Engineer: The target is a bacterial YCII-related domain-containing protein, with this sequence: MSVYLYRLIPPRPDFPAGMTPAEGAAMQSHFAYWTGQMNRGSVIVYGPVPDPKGTWGIAVLTVGDEAQARTICAGDPAVTANAGFSFELIAMPHAIVRGDTANAS

The starting minibinder is: SELERARRRLERVVRRAEEVIRRIRRRIRRMNPEERRRFEREYRRRWRGLLRLFREILRMVERASTVEDVLFAIKMATLLLAGLRNLYREITR

This is the structural model for those sequences.
Amino acid sequence: MSVYLYRLIPPRPDFPAGMTPAEGAAMQSHFAYWTGQMNRGSVIVYGPVPDPKGTWGIAVLTVGDEAQARTICAGDPAVTANAGFSFELIAMPHAIVRGDTANAS
Amino acid sequence: SELERARRRLERVVRRAEEVIRRIRRRIRRMNPEERRRFEREYRRRWRGLLRLFREILRMVERASTVEDVLFAIKMATLLLAGLRNLYREITR
């Protein structure tokens, strides 16, 4: 399993202020999509990051390879809705994930 | 139950958003005329948009009847909270 950082970039720095109906629908589909990926075990964590330069979205994936990661991220309805969202995908080859060794009780 | 646990989580996130809204309102009340003119130019549209989203979320809370409804409301409230915290940080810098 390999780890990847997904960064969802909203249409503007002050998002979610002024969210349009189209943007809201994209976010609804986006949340459902990533909840599904989490239920399949492909995602360790996802949610908004309140960065001072503008809120953005994170998902940290554990998947078989980069091709699988790219396919999952490109399928995000927030991106495919053509509502002004874009994304970045960055490999984390040295990631340490809870459950590797540190979660021994 | 699962629905009850989800509703309690939603309440907590909504309370956190309400707290930040109160802090923003208190800061606005303390602004001198120069600060208020700057706020009206630079932040008023964002502030109004966040309050509109908050009201939409409160309607979601009232209408939510399934776990899926509540979980969606939690996600929207969490996004709102992030936006509110960013605004607060900017006006209290």

Where does it sit?

Analyst: On a largely nonpolar target site: a loop around Pro16, a helix bearing Met27 and Phe31, and a strand running through Pro48 into another loop. The binder's second helix meets the Pro16 loop, and its third lies across the site. All structures and binding effects here are computed predictions, not measurements.

Engineer: What is the net effect of the binder edits Phe72Trp/Lys75Arg?

Analyst: A predicted loss in binding. Both third-helix positions still touch target Phe31, and tryptophan also reaches Met27, so the contacts don't explain the drop. The starting design remains the incumbent, the best so far, on which each mutant is built.

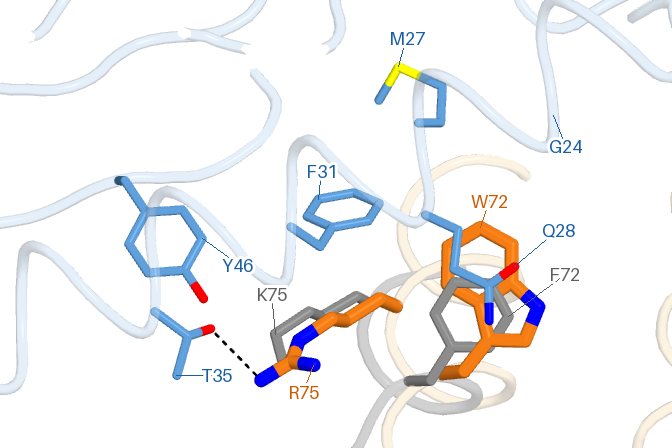
Phe72Trp/Lys75Arg near target Met27, Gln28 and Phe31, with old side chains gray, new ones orange and target residues blue. The close-ups each come from a single predicted structure, whose polar contacts are dashed; the text counts only contacts that most of the models share.

Engineer: Does binding survive Arg46Gln/Lys75Phe intact?

Analyst: Yes, and it is predicted to improve, making this the incumbent. Lysine met only target Phe31, whereas phenylalanine nestles among Met27, His30, Phe31 and Pro48, plausibly a better home for a ring than a charge. On the second helix, glutamine keeps target Asp14 and adds Ala17. Either edit could contribute.

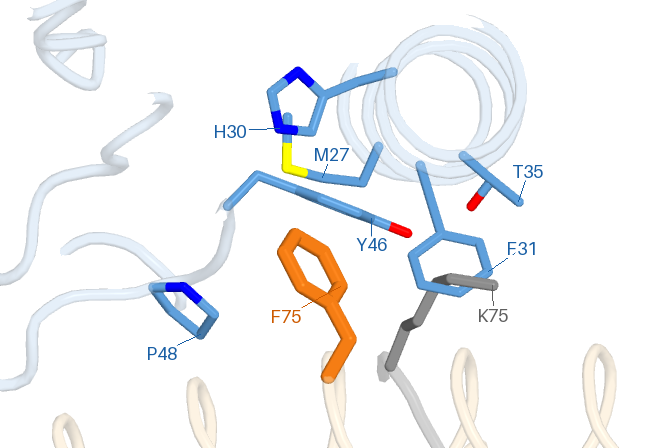
Lys75Phe with target Met27, His30, Phe31 and Pro48.

Engineer: Tell me plainly whether Phe72Ile/Phe75Ile helps or harms binding.

Analyst: It harms predicted binding greatly. Both rings lay against target Met27 and Phe31, and without them no reliable placement emerges. Smaller, branched isoleucines probably cannot cover that surface.

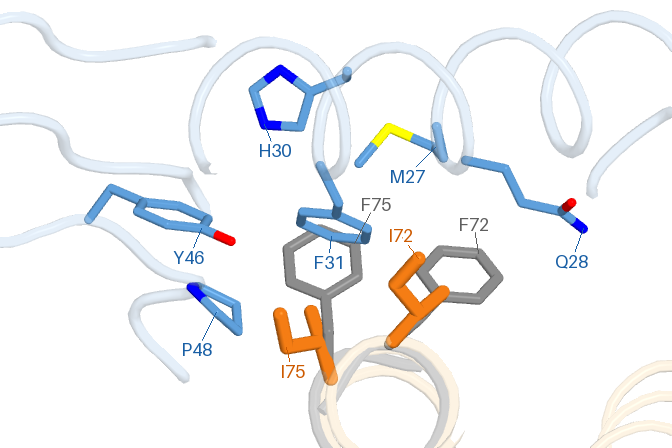
Phe72Ile/Phe75Ile with target Met27, Gln28, His30 and Phe31.

Engineer: What does Leu71Tyr/Phe72Gln do overall?

Analyst: It brings a large predicted loss. Tyrosine touches target Phe31 as leucine did. Glutamine hydrogen-bonds to the backbone of target Gln28 but gives up Met27 and Phe31, suggesting that a polar bond poorly replaces the ring's coverage.

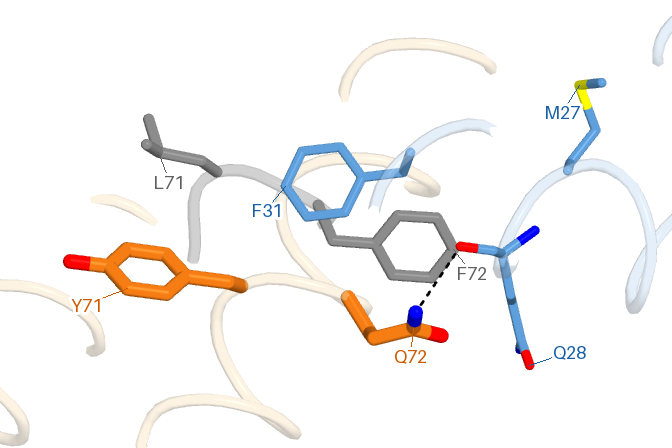
Leu71Tyr/Phe72Gln with target Met27, Gln28 and Phe31.

Engineer: Does binding hold up under Leu71Lys/Asn86Gln?

Analyst: Yes, modelled binding improves, and both edits join the incumbent. Lysine preserves leucine's contact with target Phe31. Farther along the third helix, asparagine rested on target Pro52, while the longer glutamine hydrogen-bonds to the backbone of Pro13.

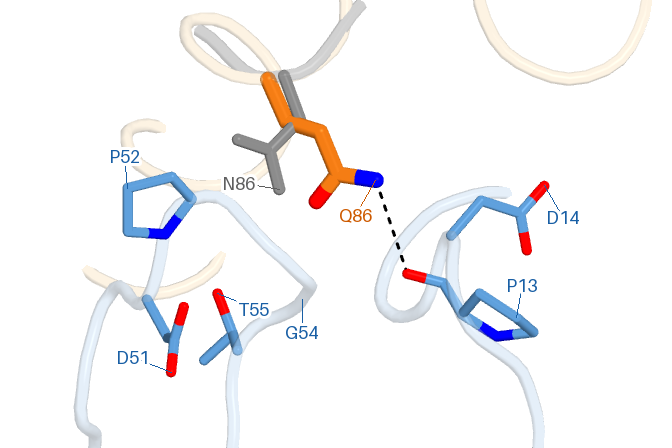
Asn86Gln with target Pro13, Asp51 and Pro52.

Engineer: Does Glu68Asp/Gln86Asp help or harm?

Analyst: It harms predicted binding. Binder position 68 stays at the fringe, near target Phe31. Aspartate at 86 loses the bond to target Pro13 and only grazes Asp51, Pro52 and Thr55. It may be too short, or repelled by Asp51.

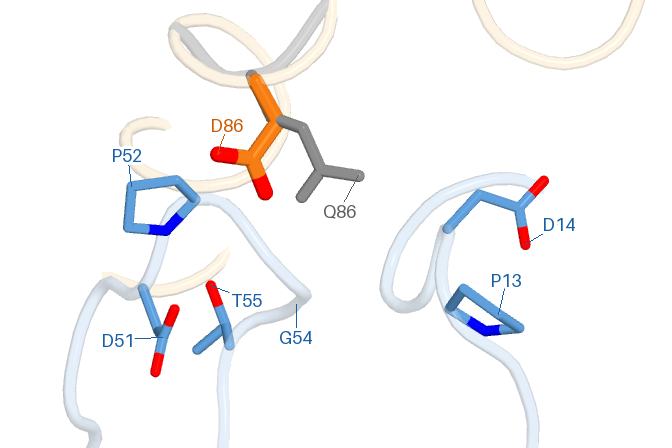
Gln86Asp with target Pro13, Asp51, Pro52 and Thr55.

Engineer: What is the net effect of Leu80Ile/Arg89Met?

Analyst: A predicted loss. These third-helix positions keep their respective target neighbours, Pro16 and Pro52. Elsewhere, contacts grow around the Pro16 loop, but binder Phe72 loses target Met27 and binder Phe75 loses target Pro48, so the rings may be less well seated.

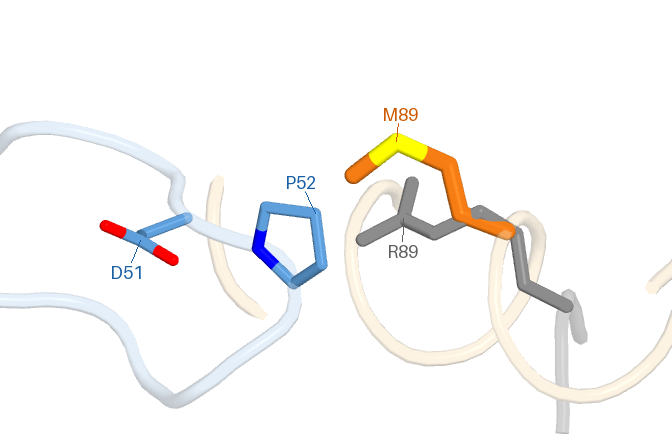
Arg89Met with target Asp51 and Pro52.

Engineer: Does binding survive Glu68Val/Leu79Ser?

Analyst: No, it is predicted to weaken sharply. Valine remains peripheral. Leucine, midway along the third helix, bridged target Pro16 and Pro48, but serine reaches only Pro16. The binder shifts and sheds other contacts, perhaps because a small polar residue leaves the centre underfilled.

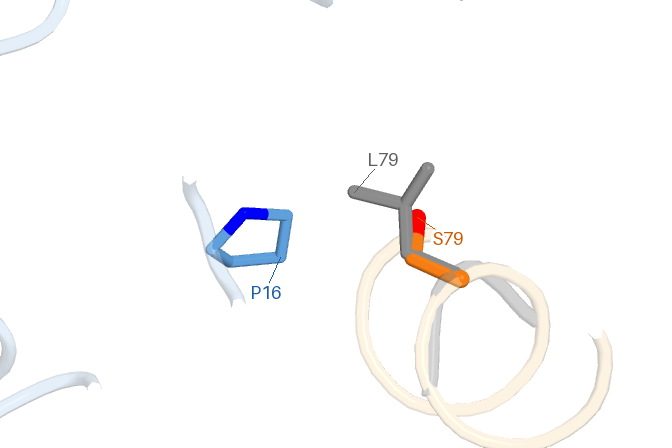
Leu79Ser near target Pro16, with the old binder laid onto the new pose.

Engineer: Plainly, does Leu79Glu/Leu80Ile help or harm?

Analyst: It harms severely in the prediction, leaving no dependable arrangement to inspect. Binder Leu80 only brushed target Pro16, whereas Leu79 lay between target Pro16 and Pro48. Burying a charge between those prolines is the likelier problem, though the edits aren't separated.

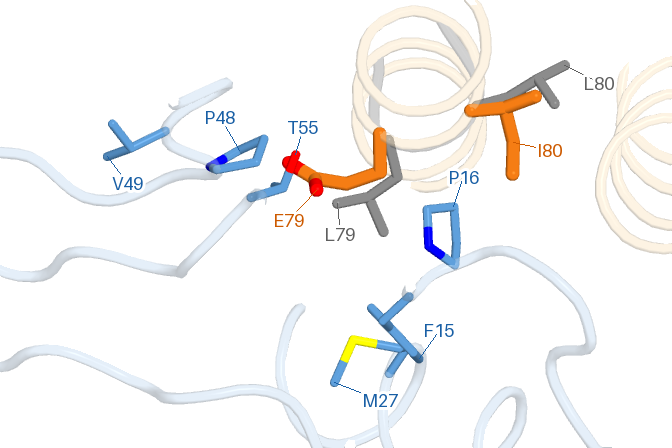
Leu79Glu/Leu80Ile laid onto the earlier design's pose, with target Phe15, Pro16, Met27 and Pro48.

Engineer: Where does Gly83Pro/Arg89Ile leave binding?

Analyst: Much weaker, by prediction. Proline presses on target Pro16, which glycine only skimmed, while isoleucine loses arginine's contact with target Pro52. Binder Gln86 also loses its hydrogen bond. Proline lacks a backbone amide hydrogen and may distort the third helix.

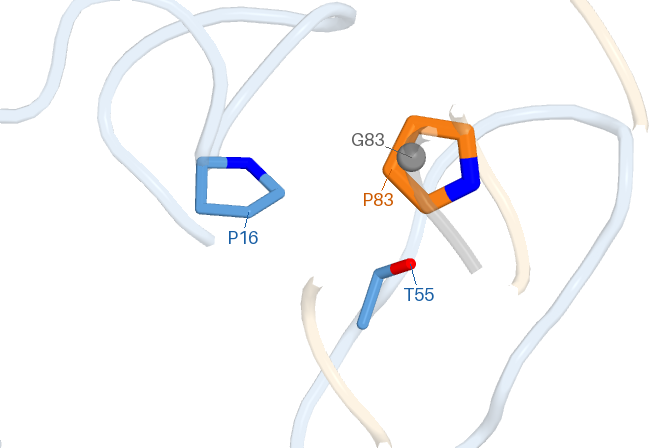
Gly83Pro with target Pro16 and Thr55.

Engineer: Does binding come through Leu53Ser/Glu68Arg intact?

Analyst: No, computed binding weakens. On the second helix, serine trades leucine's nonpolar contact with target Pro16 for hydrogen bonds to the backbone of Pro16, Gly18 and Met19. Arginine stays marginal, and other binder residues lose contacts with target Pro13, Ala17 and Pro52. The new bonds may not repay the cost of displacing water.

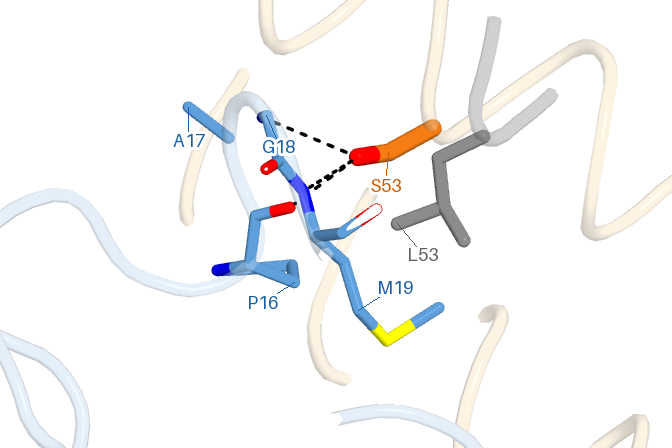
Leu53Ser with target Pro16, Gly18 and Met19.

Engineer: Is Gln46Arg/Lys71Leu a help or a harm?

Analyst: Neither, really, in predicted binding, so the incumbent stays. Arginine keeps target Asp14 and Ala17, and leucine keeps Phe31. Since both restore starting residues, the earlier gains probably came from binder Phe75 and Gln86. Yet Gln86's bond to target Pro13 disappears here, so that bond seems dispensable.

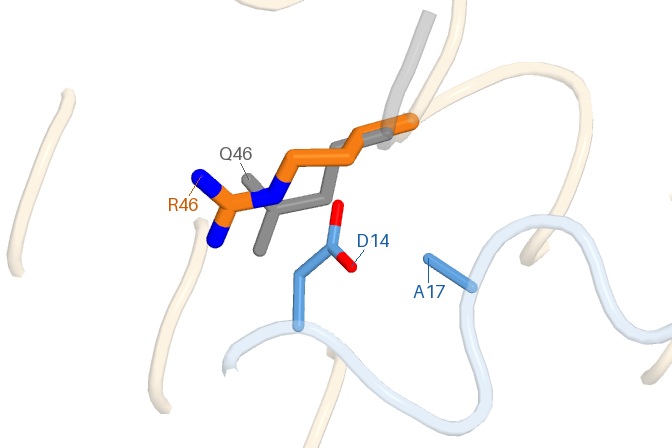
Gln46Arg with target Asp14 and Ala17.

Engineer: What is the net effect of Leu79Met/Ala82Gly?

Analyst: A predicted gain, and this mutant becomes the incumbent. Methionine keeps target Pro48 and exchanges Pro16 for Met27 and Thr55. Glycine loosens alanine's contact with target Pro50, while binder Thr78 gains that proline and binder Phe75 reaches target Gly47. A flexible nonpolar chain beside a smaller neighbour may let the helix settle closer, but neither edit can be credited alone.

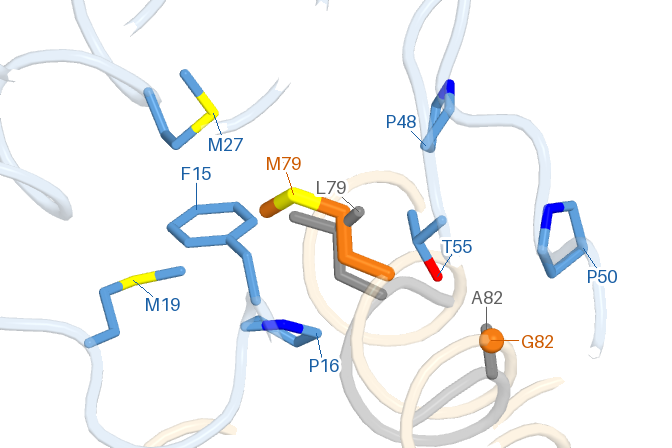
Leu79Met/Ala82Gly with target Pro16, Met27, Pro48, Pro50 and Thr55.

Engineer: Does binding survive Phe72Tyr/Leu80Glu?

Analyst: Yes, it is predicted to stay about level, and the incumbent stands. Tyrosine loses target Met27 but keeps a ring against Gln28 and Phe31. Glutamate, like leucine, hardly meets target Pro16, so its charge can probably remain in water.

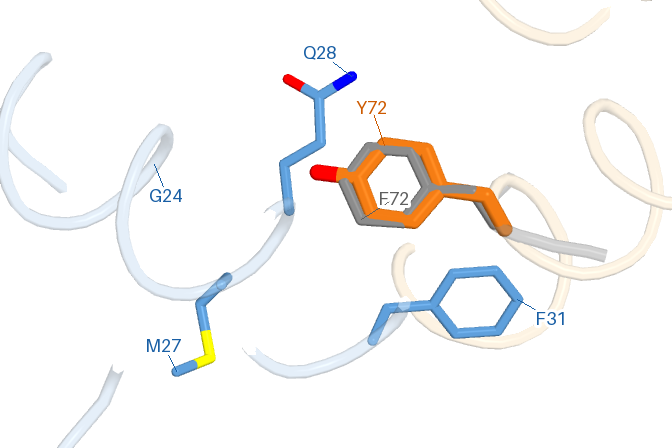
Phe72Tyr with target Met27, Gln28 and Phe31.

Engineer: Tell me whether Val20Ala/Arg63Glu helps or harms.

Analyst: Neither, by prediction, so these edits aren't kept. They sit on the first and second helices, with no consistent target contact before or after.

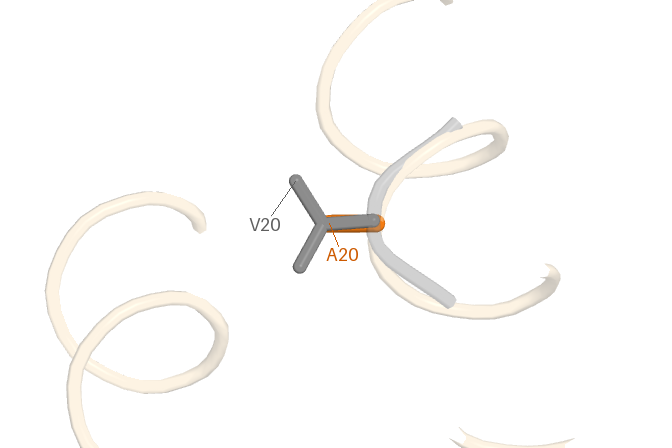
Val20Ala, with no target residue close enough to draw.

Engineer: What does Glu68Gln/Leu81Phe do on balance?

Analyst: No net effect is predicted, leaving the incumbent unchanged. Glutamine remains at the rim. Phenylalanine leans on target Pro50, which leucine only grazed, but the extra contact apparently adds little.

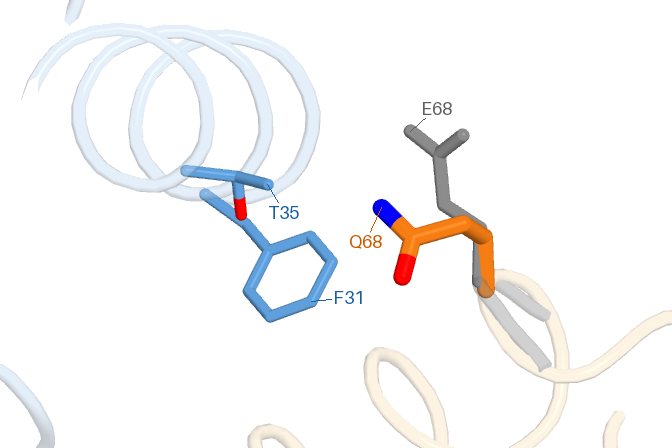
Glu68Gln with target Phe31 and Thr35.

Engineer: Does binding withstand Leu50Phe/Phe72Leu?

Analyst: No, predicted binding falls steeply. Binder position 50, on the second helix, still meets target Pro16 and Ala17, while 72 loses target Met27, and the binder shifts. Tyrosine lost Met27 harmlessly, so the missing ring at 72 or added bulk at 50 is a likelier cause.

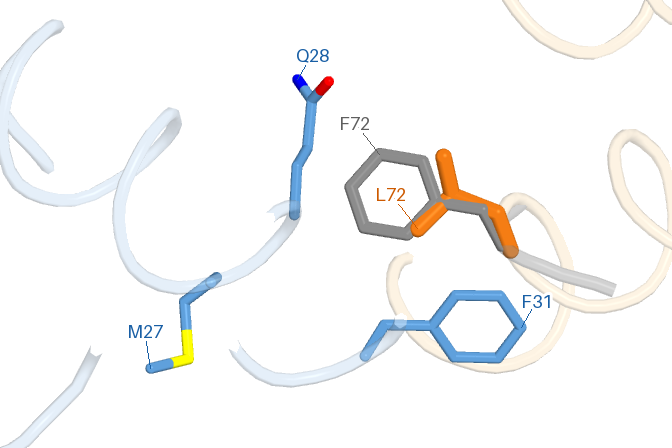
Phe72Leu with target Met27, Gln28 and Phe31.

Engineer: Does Gln46Glu/Leu50Val help or harm?

Analyst: It harms modelled binding greatly. Both positions let go of the target loop spanning Asp14 to Ala17. Glutamate instead brushes target Thr35, Asn39 and Tyr46, and valine finds no lasting partner. Repulsion from Asp14 and valine's shorter reach could both contribute.

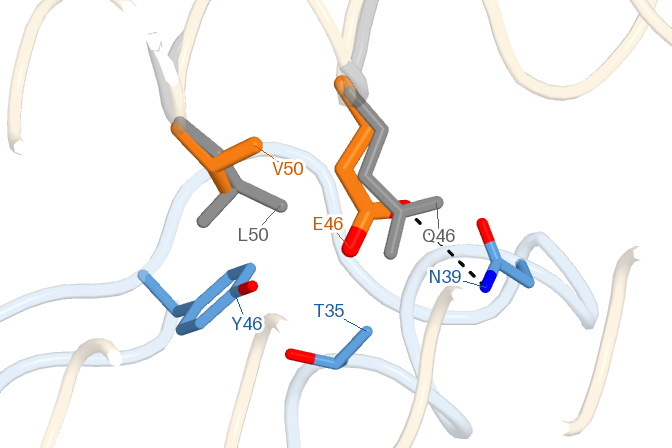
Gln46Glu/Leu50Val with target Thr35, Asn39 and Tyr46, the old binder laid onto the new pose.

Engineer: What is the net effect of Thr78Ser/Gln86Lys?

Analyst: Essentially none is predicted, so the incumbent stays. Serine keeps target Pro48 but loses Pro50. Lysine replaces glutamine's hydrogen bond with contact along target Pro13, Lys53 and Gly54. New hydrogen bonds from binder Met79 and Arg85 may compensate.

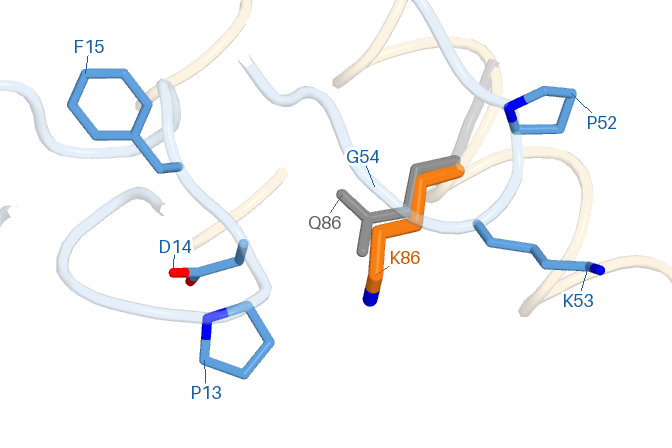
Gln86Lys with target Pro13, Lys53 and Gly54.

Engineer: Which design is best overall?

Analyst: The one carrying Arg46Gln/Leu71Lys/Lys75Phe/Leu79Met/Ala82Gly/Asn86Gln, predicted to bind far better than the start, with a confidently modelled interface: SELERARRRLERVVRRAEEVIRRIRRRIRRMNPEERRRFEREYRRQWRGLLRLFREILRMVERASTVEDVKFAIFMATMLLGGLRQLYREITR

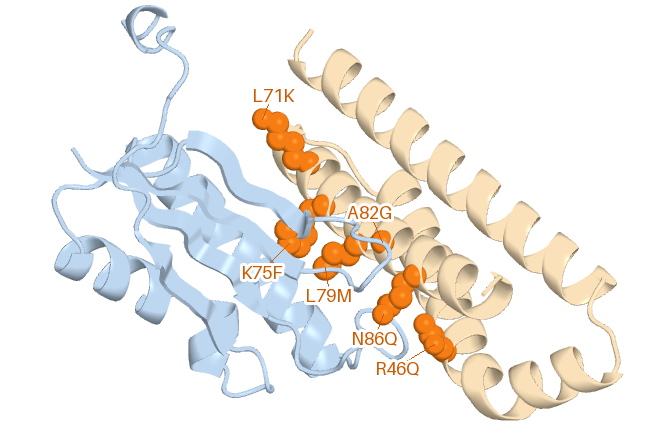
The final complex, target pale blue and binder pale orange, with side chains that differ from the start as orange spheres.

Engineer: What does this target want from a binder?

Analyst: The predictions favor a nonpolar centre on the third helix. That means aromatic rings at binder 72 and 75 against the target surface around Met27 and Phe31, with phenylalanine at both or tyrosine at 72. They also favor methionine at 79, reaching target Met27, Pro48 and Thr55, paired with glycine at 82.

Around that centre, they favor leucines at binder 50 and 53 against target Pro16, glutamine or arginine at 46, glutamine or lysine at 86, and arginine at 89 beside target Pro52. Binder positions 71, 80 and 81 look more forgiving.

Because the edits come in pairs, the cautions are inferences. The predictions disfavor removing the rings, putting small polar residues at binder 53 or 79, acids at 46, 79 or 86, and proline within the third helix. Extra hydrogen bonds do not appear to make up for lost nonpolar contact at the centre.